Minibinder substitutions against ribonuclease VapC

The target was ribonuclease VapC from the Terrabacteria group, possibly a single domain of the protein.

Target sequence: MRVLFDSSVIVAALVVSHPSHAACALQLNQALQQDIQGVISTHSLAEIYSVITRLPLQIPIRPQLAQQQLAVNLQHFEFVPLLVEDYQAAIAQMVSLNLPGGGIFDALIAQAAIKANVDKLLTLNPKHFNRLGEVIARLVQVPHFSKSL

Starting binder sequence: MEYQELAALVKRDPEIRREFIAQVNRLAAAGGIGPVSEAEAVQLSEVFAYFIREFREELRRRRQ

Folding the sequences together gives this model.
């Protein structure tokens, strides 16, 4: 199974104090154990770095420690590059939806999911992806902790 | 030992904390990162799940 991780899920999995940590960490651990094929866009890689180096901590996270966190936690991930045609497709989608602003980055992540033929798109922001169309909406999953039926 | 139990021991037990700090510094050095202070290492145990996860695995290896 091929699973794309949105930046929100990776950040939550890395950061212990995050409200969704437990659920996201279970998913990341499956990718670390290679029970699933983790997939991430190259854009999300940069976004995660930016977020974790800006955590409001007494001792700021060193850039080299942030780099190490990315390397060790994503060591088995497939990285999906985004090319000019992916940006053009994402912009066209946002135009058709009349959506300005930061939603463009969610549209880019959705393009990466399509490009990589993933089975699931894990996110903590399902509405941001569901609105991008039925192809993407079918892939969307929110990490949840319980395994009980 | 569960993650939360080990994280609490790092905060309360000076011997466990010393071993944890040594592990954090070994992991940092492997990535080319200079030594971290005790305060920074303890903060890292509270911020990034990676460090307690690796420490738990190291303790498991020592028991073999």
């Amino acid at each position: 199974m091929r699973v794309l991780f949105d930046s929100s899920v990776i950040v939550a999995a890395l950061v212990v104090s995050h409200p969704s940590h437990a659920a996201c960490a279970l998913q990341l651990n499956q990718a670390l154990q290679q029970d699933i094929q983790g997939v991430i866009s190259t854009h999300s890689l940069a976004e995660i770095y930016s977020v974790i180096t800006r955590l409001p901590l007494q001792i700021p996270i060193r850039p080299q420690l942030a780099q190490q966190q990315l390397a060790v936690n994503l060591q088995h991930f497939e990285f999906v590059p985004l090319l000019v045609e992916d940006y053009q497709a994402a912009i066209a989608q946002m135009v058709s939806l009349n959506l300005p602003g930061g939603g463009i980055f969610d549209a880019l992540i959705a393009q990466a999911a399509i490009k990589a033929n993933v089975d699931k798109l894990l996110t903590l922001n399902p509405k941001h992806f569901n609105r991008l169309g039925e192809v993407i909406a079918r892939l969307v999953q929110v990490p949840h902790f319980s395994k009980s039926l | 030992m569960e993650y939360q139990e080990l994280a609490a021991l790092v905060k309360r037990d000076p011997e466990i904390r010393r071993e944890f700090i040594a592990q954090v510094n070994r992991l940092a050095a492997a990535g080319g990162i200079g030594p971290v202070s005790e305060a920074e290492a303890v903060q890292l145990s509270e911020v990034f799940a990676y460090f307690i996860r690796e420490f738990r695995e190291e303790l498991r290896r020592r028991r073999q």

Every structure here was computed, and the effect of each substitution was inferred from those models rather than measured.

1. F48→N was predicted to bind worse than the starting design, which served as the baseline. From the loop between binder helices 3 and 4, the phenylalanine had packed against target L14, I52, I61 and Q69. Asparagine hydrogen-bonded to Q69 and the L14 backbone but gave up both isoleucines, and binder Y50 lost its packing on target Q69. The new polar contacts apparently did not repay the lost hydrophobic ones in this sequence.

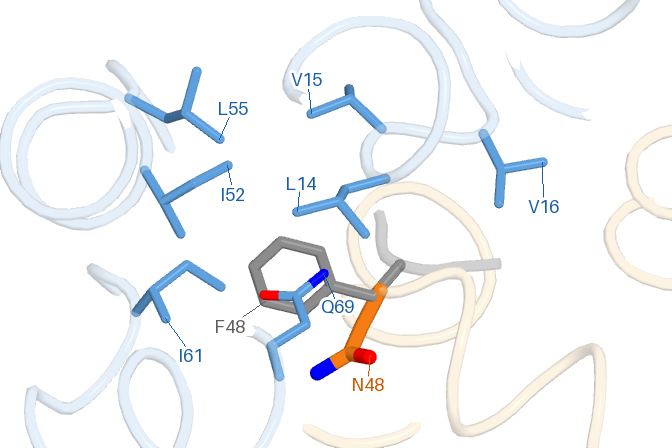
F48→N, with the old side chain in gray, the new one in orange and target residues, including L14, I52, I61 and Q69, in blue. The close-ups each come from a single predicted structure, whose polar contacts are dashed; the description keeps to bonds found in a majority of the models.

2. L27→A + Y50→L + F51→L was expected to hurt badly. In the baseline, the backbone of L27 in binder helix 2 bonded to target Q68, while in helix 4 Y50 lay against target Q69 and V72 and F51 grazed L65, Q68 and Q69. The mutant could not be placed reliably on the target. Shrinking these side chains together may have undermined both the binding face and the binder's core.

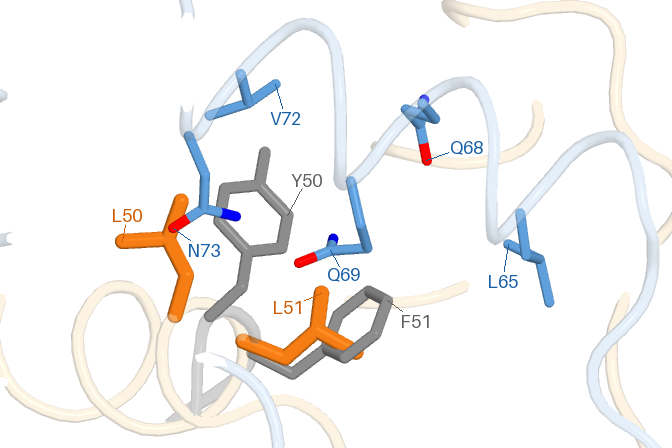
Y50→L and F51→L beside target L65, Q68, Q69, V72 and N73.

3. Y3→D was predicted to bind far better and became the baseline. The tyrosine in binder helix 1 had rested on target V16, whereas aspartate packed against target H21 and hydrogen-bonded to it. Binder Q4 took over at V16, packing on it and bonding to its backbone, although binder F48 lost its packing on target L14. A short carboxylate is a good partner for histidine, and this pairing probably helped anchor the start of the helix.

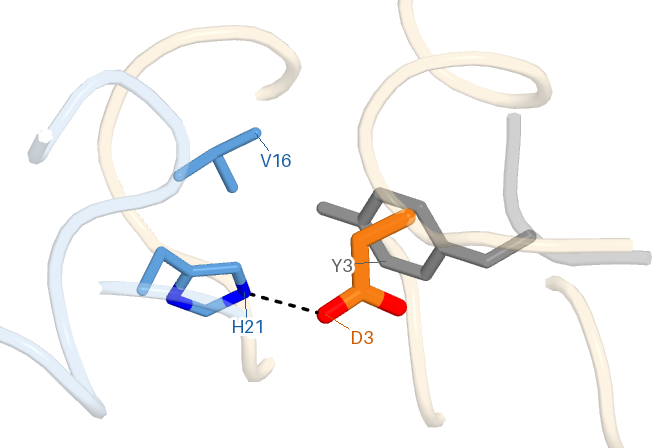
Y3→D with target V16 and H21.

4. With I33→L + S45→F + Y50→F, predicted binding was much worse. In the loop after binder helix 2, L33 kept isoleucine's contacts with target Q64 and L65 but exchanged Q68 for R62, and neighboring G34 lost its backbone bond to that arginine. Binder position 45 still only brushed target V16, and F50 packed on target Q69 and V72 as tyrosine had. A disturbed loop is a plausible cause, though the substitutions were not separated.

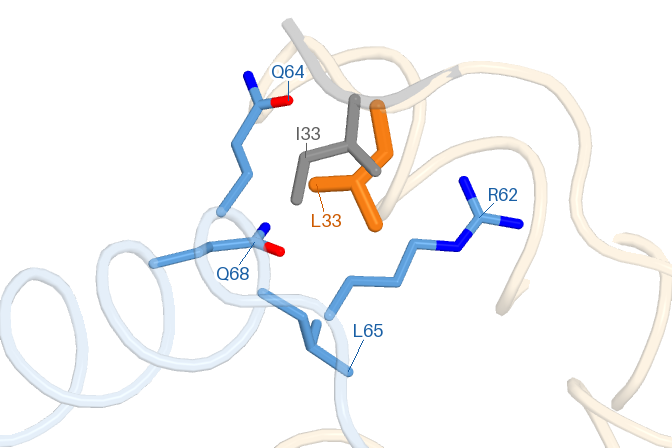
I33→L among target R62, Q64, L65 and Q68.

5. A39→E left predicted binding about the same, and the baseline stood. Alanine in binder helix 3 had hardly reached target I59, and the longer glutamate packed against it. That extra contact, with no accompanying hydrogen bond or salt bridge, seemed to be worth little.

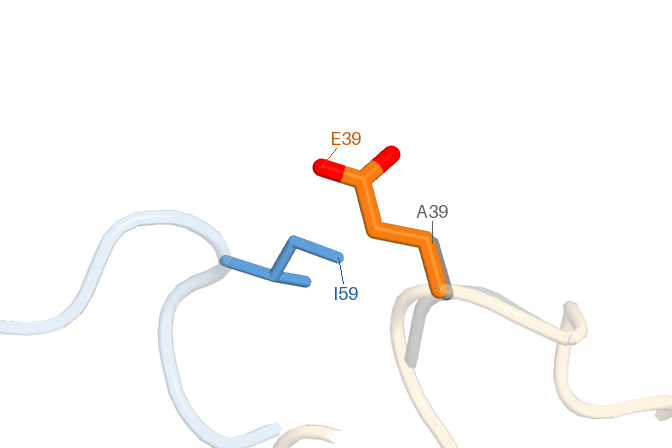
A39→E next to target I59.

6. Q43→Y was expected to hurt severely. The glutamine in binder helix 3 had packed on target L57 and I59 and bonded to the I59 backbone. Tyrosine kept that packing, added target Q58 and bonded to the Q58 backbone instead. However, binder E40 came off target I59 and binder G34 lost its bond to target R62, suggesting that the ring was too bulky to fit without displacing nearby contacts.

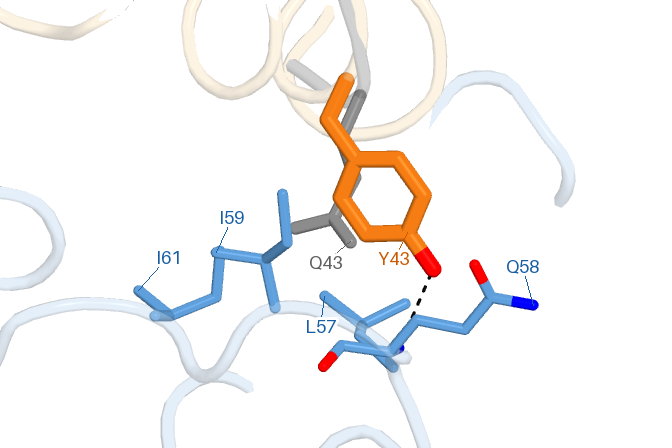
Q43→Y against target L57, Q58, I59 and I61.

7. L27→H + L44→F + R53→K gave a mutant predicted to bind far worse. Binder position 27 lost its backbone bond to target Q68, and in helix 4 lysine bonded to target N29 where arginine had bonded to N73. In binder helix 3, F44 packed on target L65, which leucine had only skimmed. The lost bonds may have outweighed the added packing, but no single substitution could be blamed.

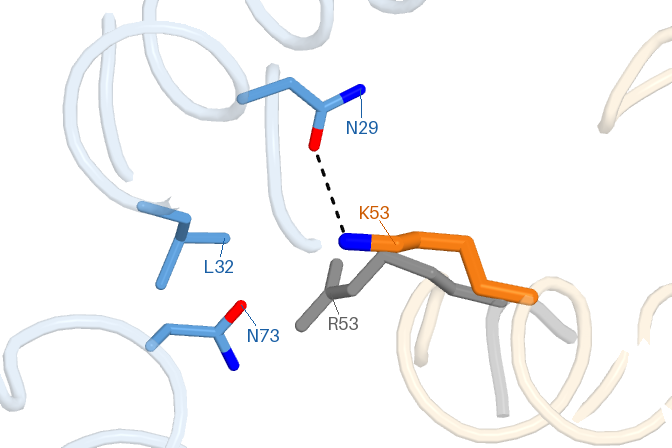
R53→K with target N29, L32 and N73.

8. For Q43→G, the prediction was again much worse binding. Glycine kept only a faint contact with target L57, giving up the packing and backbone bond at I59, and binder G32 lost its backbone bond to target Q64. Glycine also tends to destabilize helices. Together with the tyrosine mutant, this suggested that the site needed glutamine's particular combination of reach, slenderness and a polar tip.

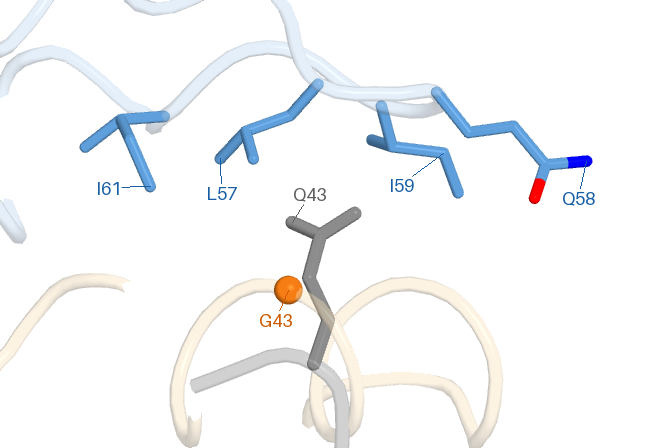
Q43→G facing target L57, Q58, I59 and I61.

9. L27→F + E40→L + L44→I was expected to hurt greatly, and no dependable bound arrangement emerged. E40 in binder helix 3 had packed on target I59 and formed a salt bridge with R62, which leucine cannot do. Binder L27 had bonded through its backbone to target Q68, and binder L44 had lightly touched target I61 and L65. The missing charge was an obvious suspect, although the changes in shape could also have mattered.

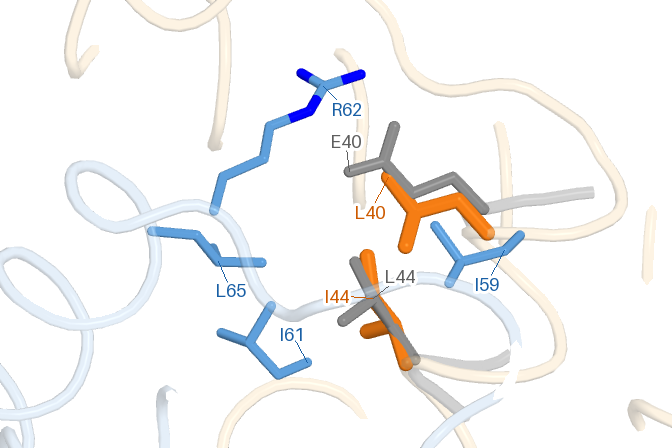
E40→L and L44→I near target I59, I61, R62 and L65.

10. I33→K was predicted to bind worse. Isoleucine in the binder loop had nestled against target Q64, L65 and Q68, but lysine made only glancing contact with R62 and Q64, and binder G32 lost its backbone bond to Q64. A flexible, positive side chain was presumably a poor replacement for a compact hydrophobic one, especially beside an arginine.

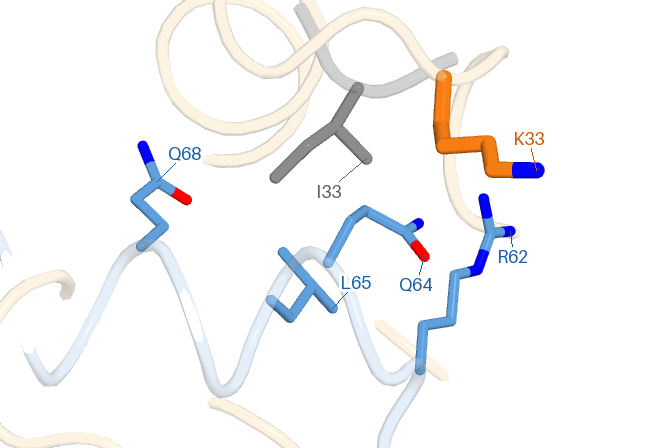
I33→K alongside target R62, Q64, L65 and Q68.

11. F48→N, now in the binder carrying D3, was expected to help and was carried forward. Asparagine kept the packing on target Q69 and again gave up target I52 and I61. Binder E46 replaced V47 as a backbone partner of target V16, binder V47 packed on target V15, and binder Q4 gained a bond to the target H18 backbone. The only sequence difference from the first mutant was Y3→D. Perhaps the phenylalanine, already off target L14, had become easier to spare, but the contacts did not fully explain the reversal.

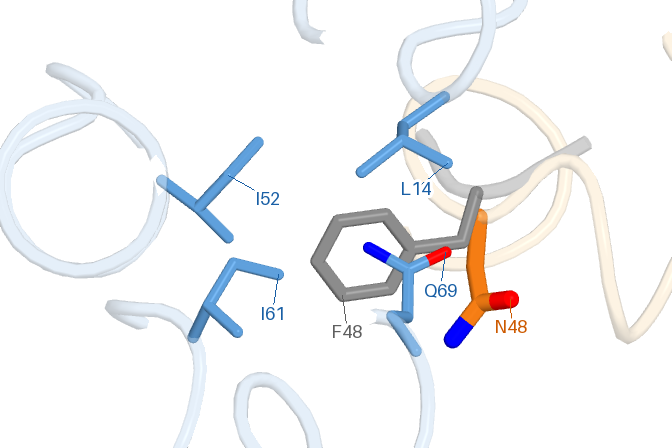
F48→N with target L14, I52, I61 and Q69.

12. Q23→T + E46→D + A49→V was predicted to bind better, making this mutant the baseline. Position 23 in binder helix 2 had no persistent target contact before or after. At the end of binder helix 3, D46 kept the backbone bonds to target V16 and S17 and added packing on S17. In helix 4, V49 retained alanine's packing and backbone bond at target L14, reached A13, V16 and H21, and bonded through its backbone to Q69. Binder V47 also gained contacts with target L55 and Q69. The closer fit may explain the gain, but credit belonged to the set.

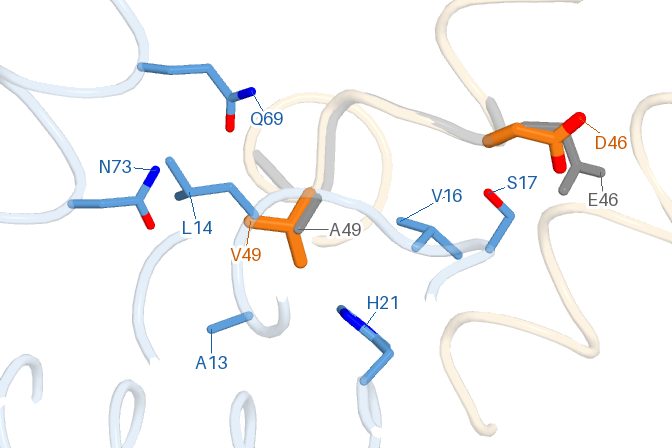
A49→V and E46→D among target A13, L14, V16, S17, H21 and Q69.

13. E40→S was expected to hurt heavily, and the mutant had no convincing placement on the target. Serine is uncharged and too short to reproduce either glutamate's salt bridge with target R62 or its packing on I59. Because nothing else changed, this was the clearest evidence that the modelled interface depended on binder E40.

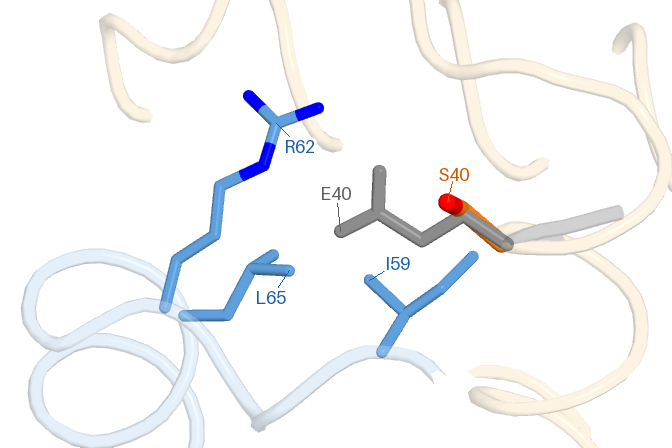
E40→S, laid onto the baseline's pose, with target I59, R62 and L65.

14. V49→D made no appreciable difference to predicted binding, so valine stayed. Aspartate kept the packing on target A13 and L14 and the backbone bond to L14. It lost target V16 and H21 but hydrogen-bonded to Q69 and N73. The site lay between nonpolar side chains and amides, and polar bonds apparently made up for the reduced packing.

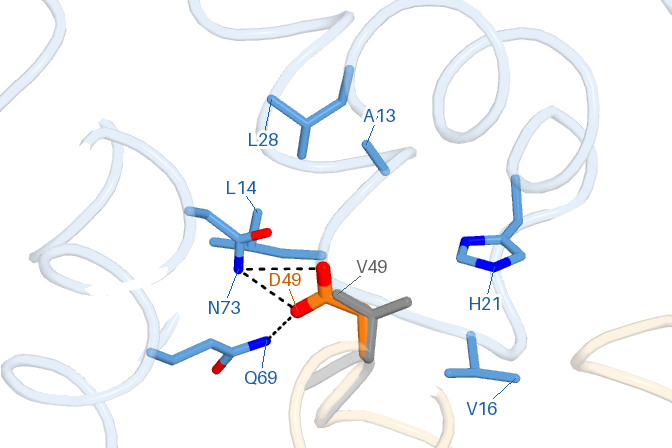
V49→D with target A13, L14, V16, H21, Q69 and N73.

15. Q4→E + A7→D + E40→D was predicted to bind much worse, with no reliable model of the complex. Binder Q4 had packed on target V16 and bonded to the V16 and H18 backbones, while binder A7 just touched V16. Glutamate lacks glutamine's amide donor, D7 put a charge near that valine, and D40 shortened the reach toward target R62. Any of these could have contributed.

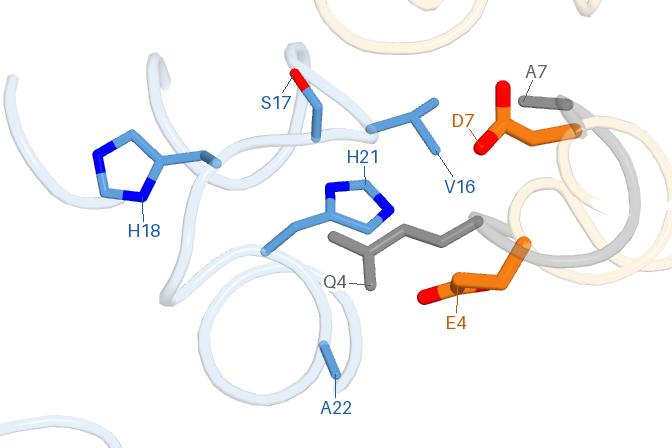
Q4→E and A7→D near target V16, S17, H18 and H21.

16. T23→Y was expected to hurt substantially, although neither side chain in binder helix 2 held a lasting contact with the target. Elsewhere, binder D3 gained packing on target V16, but binder V47 lost target L55, and binder V49 lost target A13 and its bond to Q69. The large ring may have shifted the binder's own helices; no direct contact accounted for the result.

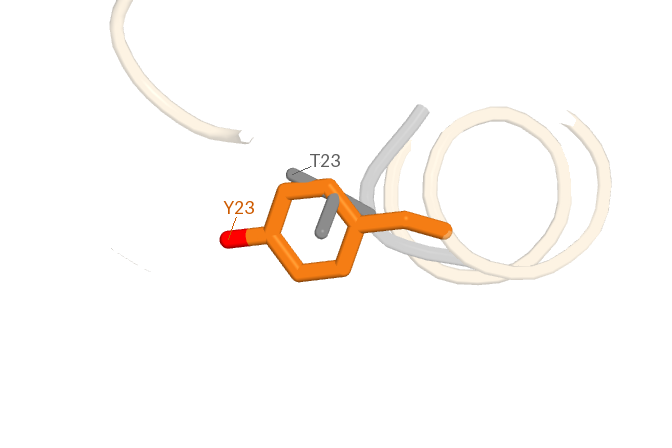
T23→Y, with no target residue close enough to be drawn.

17. G34→D was predicted to bind about as well as the baseline and was not kept. This binder loop residue bonded to target R62 through its backbone, which aspartate did just as glycine had. The added carboxylate formed no salt bridge with the arginine, consistent with the neutral outcome.

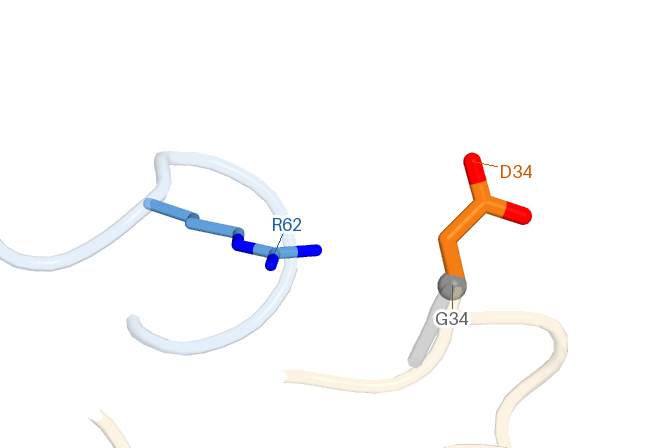
G34→D beside target R62.

18. D3→Q + Q4→S + G32→T led to far worse predicted binding, and the binder's position on the target became uncertain. The substitutions removed the carboxylate that bonded to target H21 and shortened the side chain that reached target V16 and H18. They also put a branched residue in place of a loop glycine that lightly touched target Q64. A loosened helix 1 or a strained loop could each have been responsible.

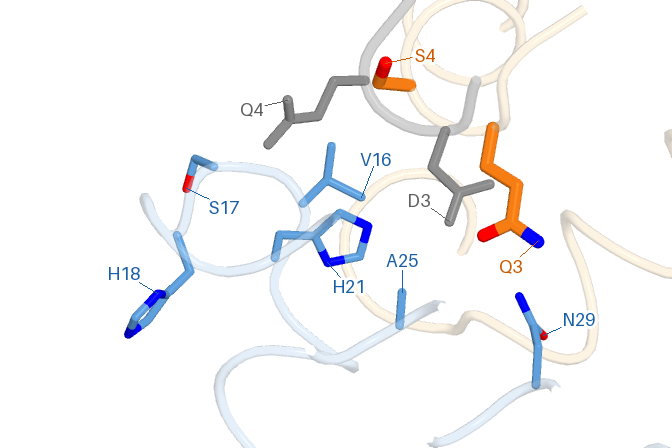
Q4→S and D3→Q with target V16, S17, H18 and H21.

The best design was mutant 12, carrying Y3→D + Q23→T + E46→D + F48→N + A49→V. Its interface was modelled with confidence, and it was predicted to bind far better than the starting design.

Final binder sequence: MEDQELAALVKRDPEIRREFIATVNRLAAAGGIGPVSEAEAVQLSDVNVYFIREFREELRRRRQ

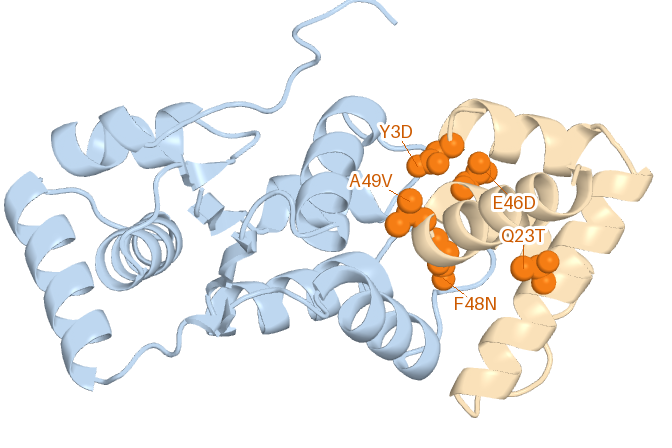
The whole final complex, with the target in pale blue, the binder in pale orange and the side chains that differ from the start as orange spheres.

Along the target stretch from L57 to Q68, the predictions favored keeping three binder side chains: glutamate at 40 to pair with target R62, glutamine at 43 to lie on L57 and I59 and bond to their loop's backbone, and isoleucine at 33 against Q64, L65 and Q68. Backbone bonds from binder L27, G34 and P35 accompanied them. Extra acidic residues at binder 34 or 39 brought no predicted benefit.

Around target A13 to H21, the predictions favored aspartate at binder 3 for target H21, with binder Q4 and D46 bonding to the backbone of the V16 loop. Asparagine was preferred at binder 48 only once D3 was present, and 49 accepted either valine or aspartate. Binder Y50 on target Q68 and V72, and binder R53 bonded to target N73, completed the interface, though neither was tested alone.

The changes to avoid, by these predictions, were losing the long acidic side chain at binder 40, placing tyrosine or glycine at 43, putting lysine at 33, and adding an aromatic ring at 23, even though that position lay away from the target.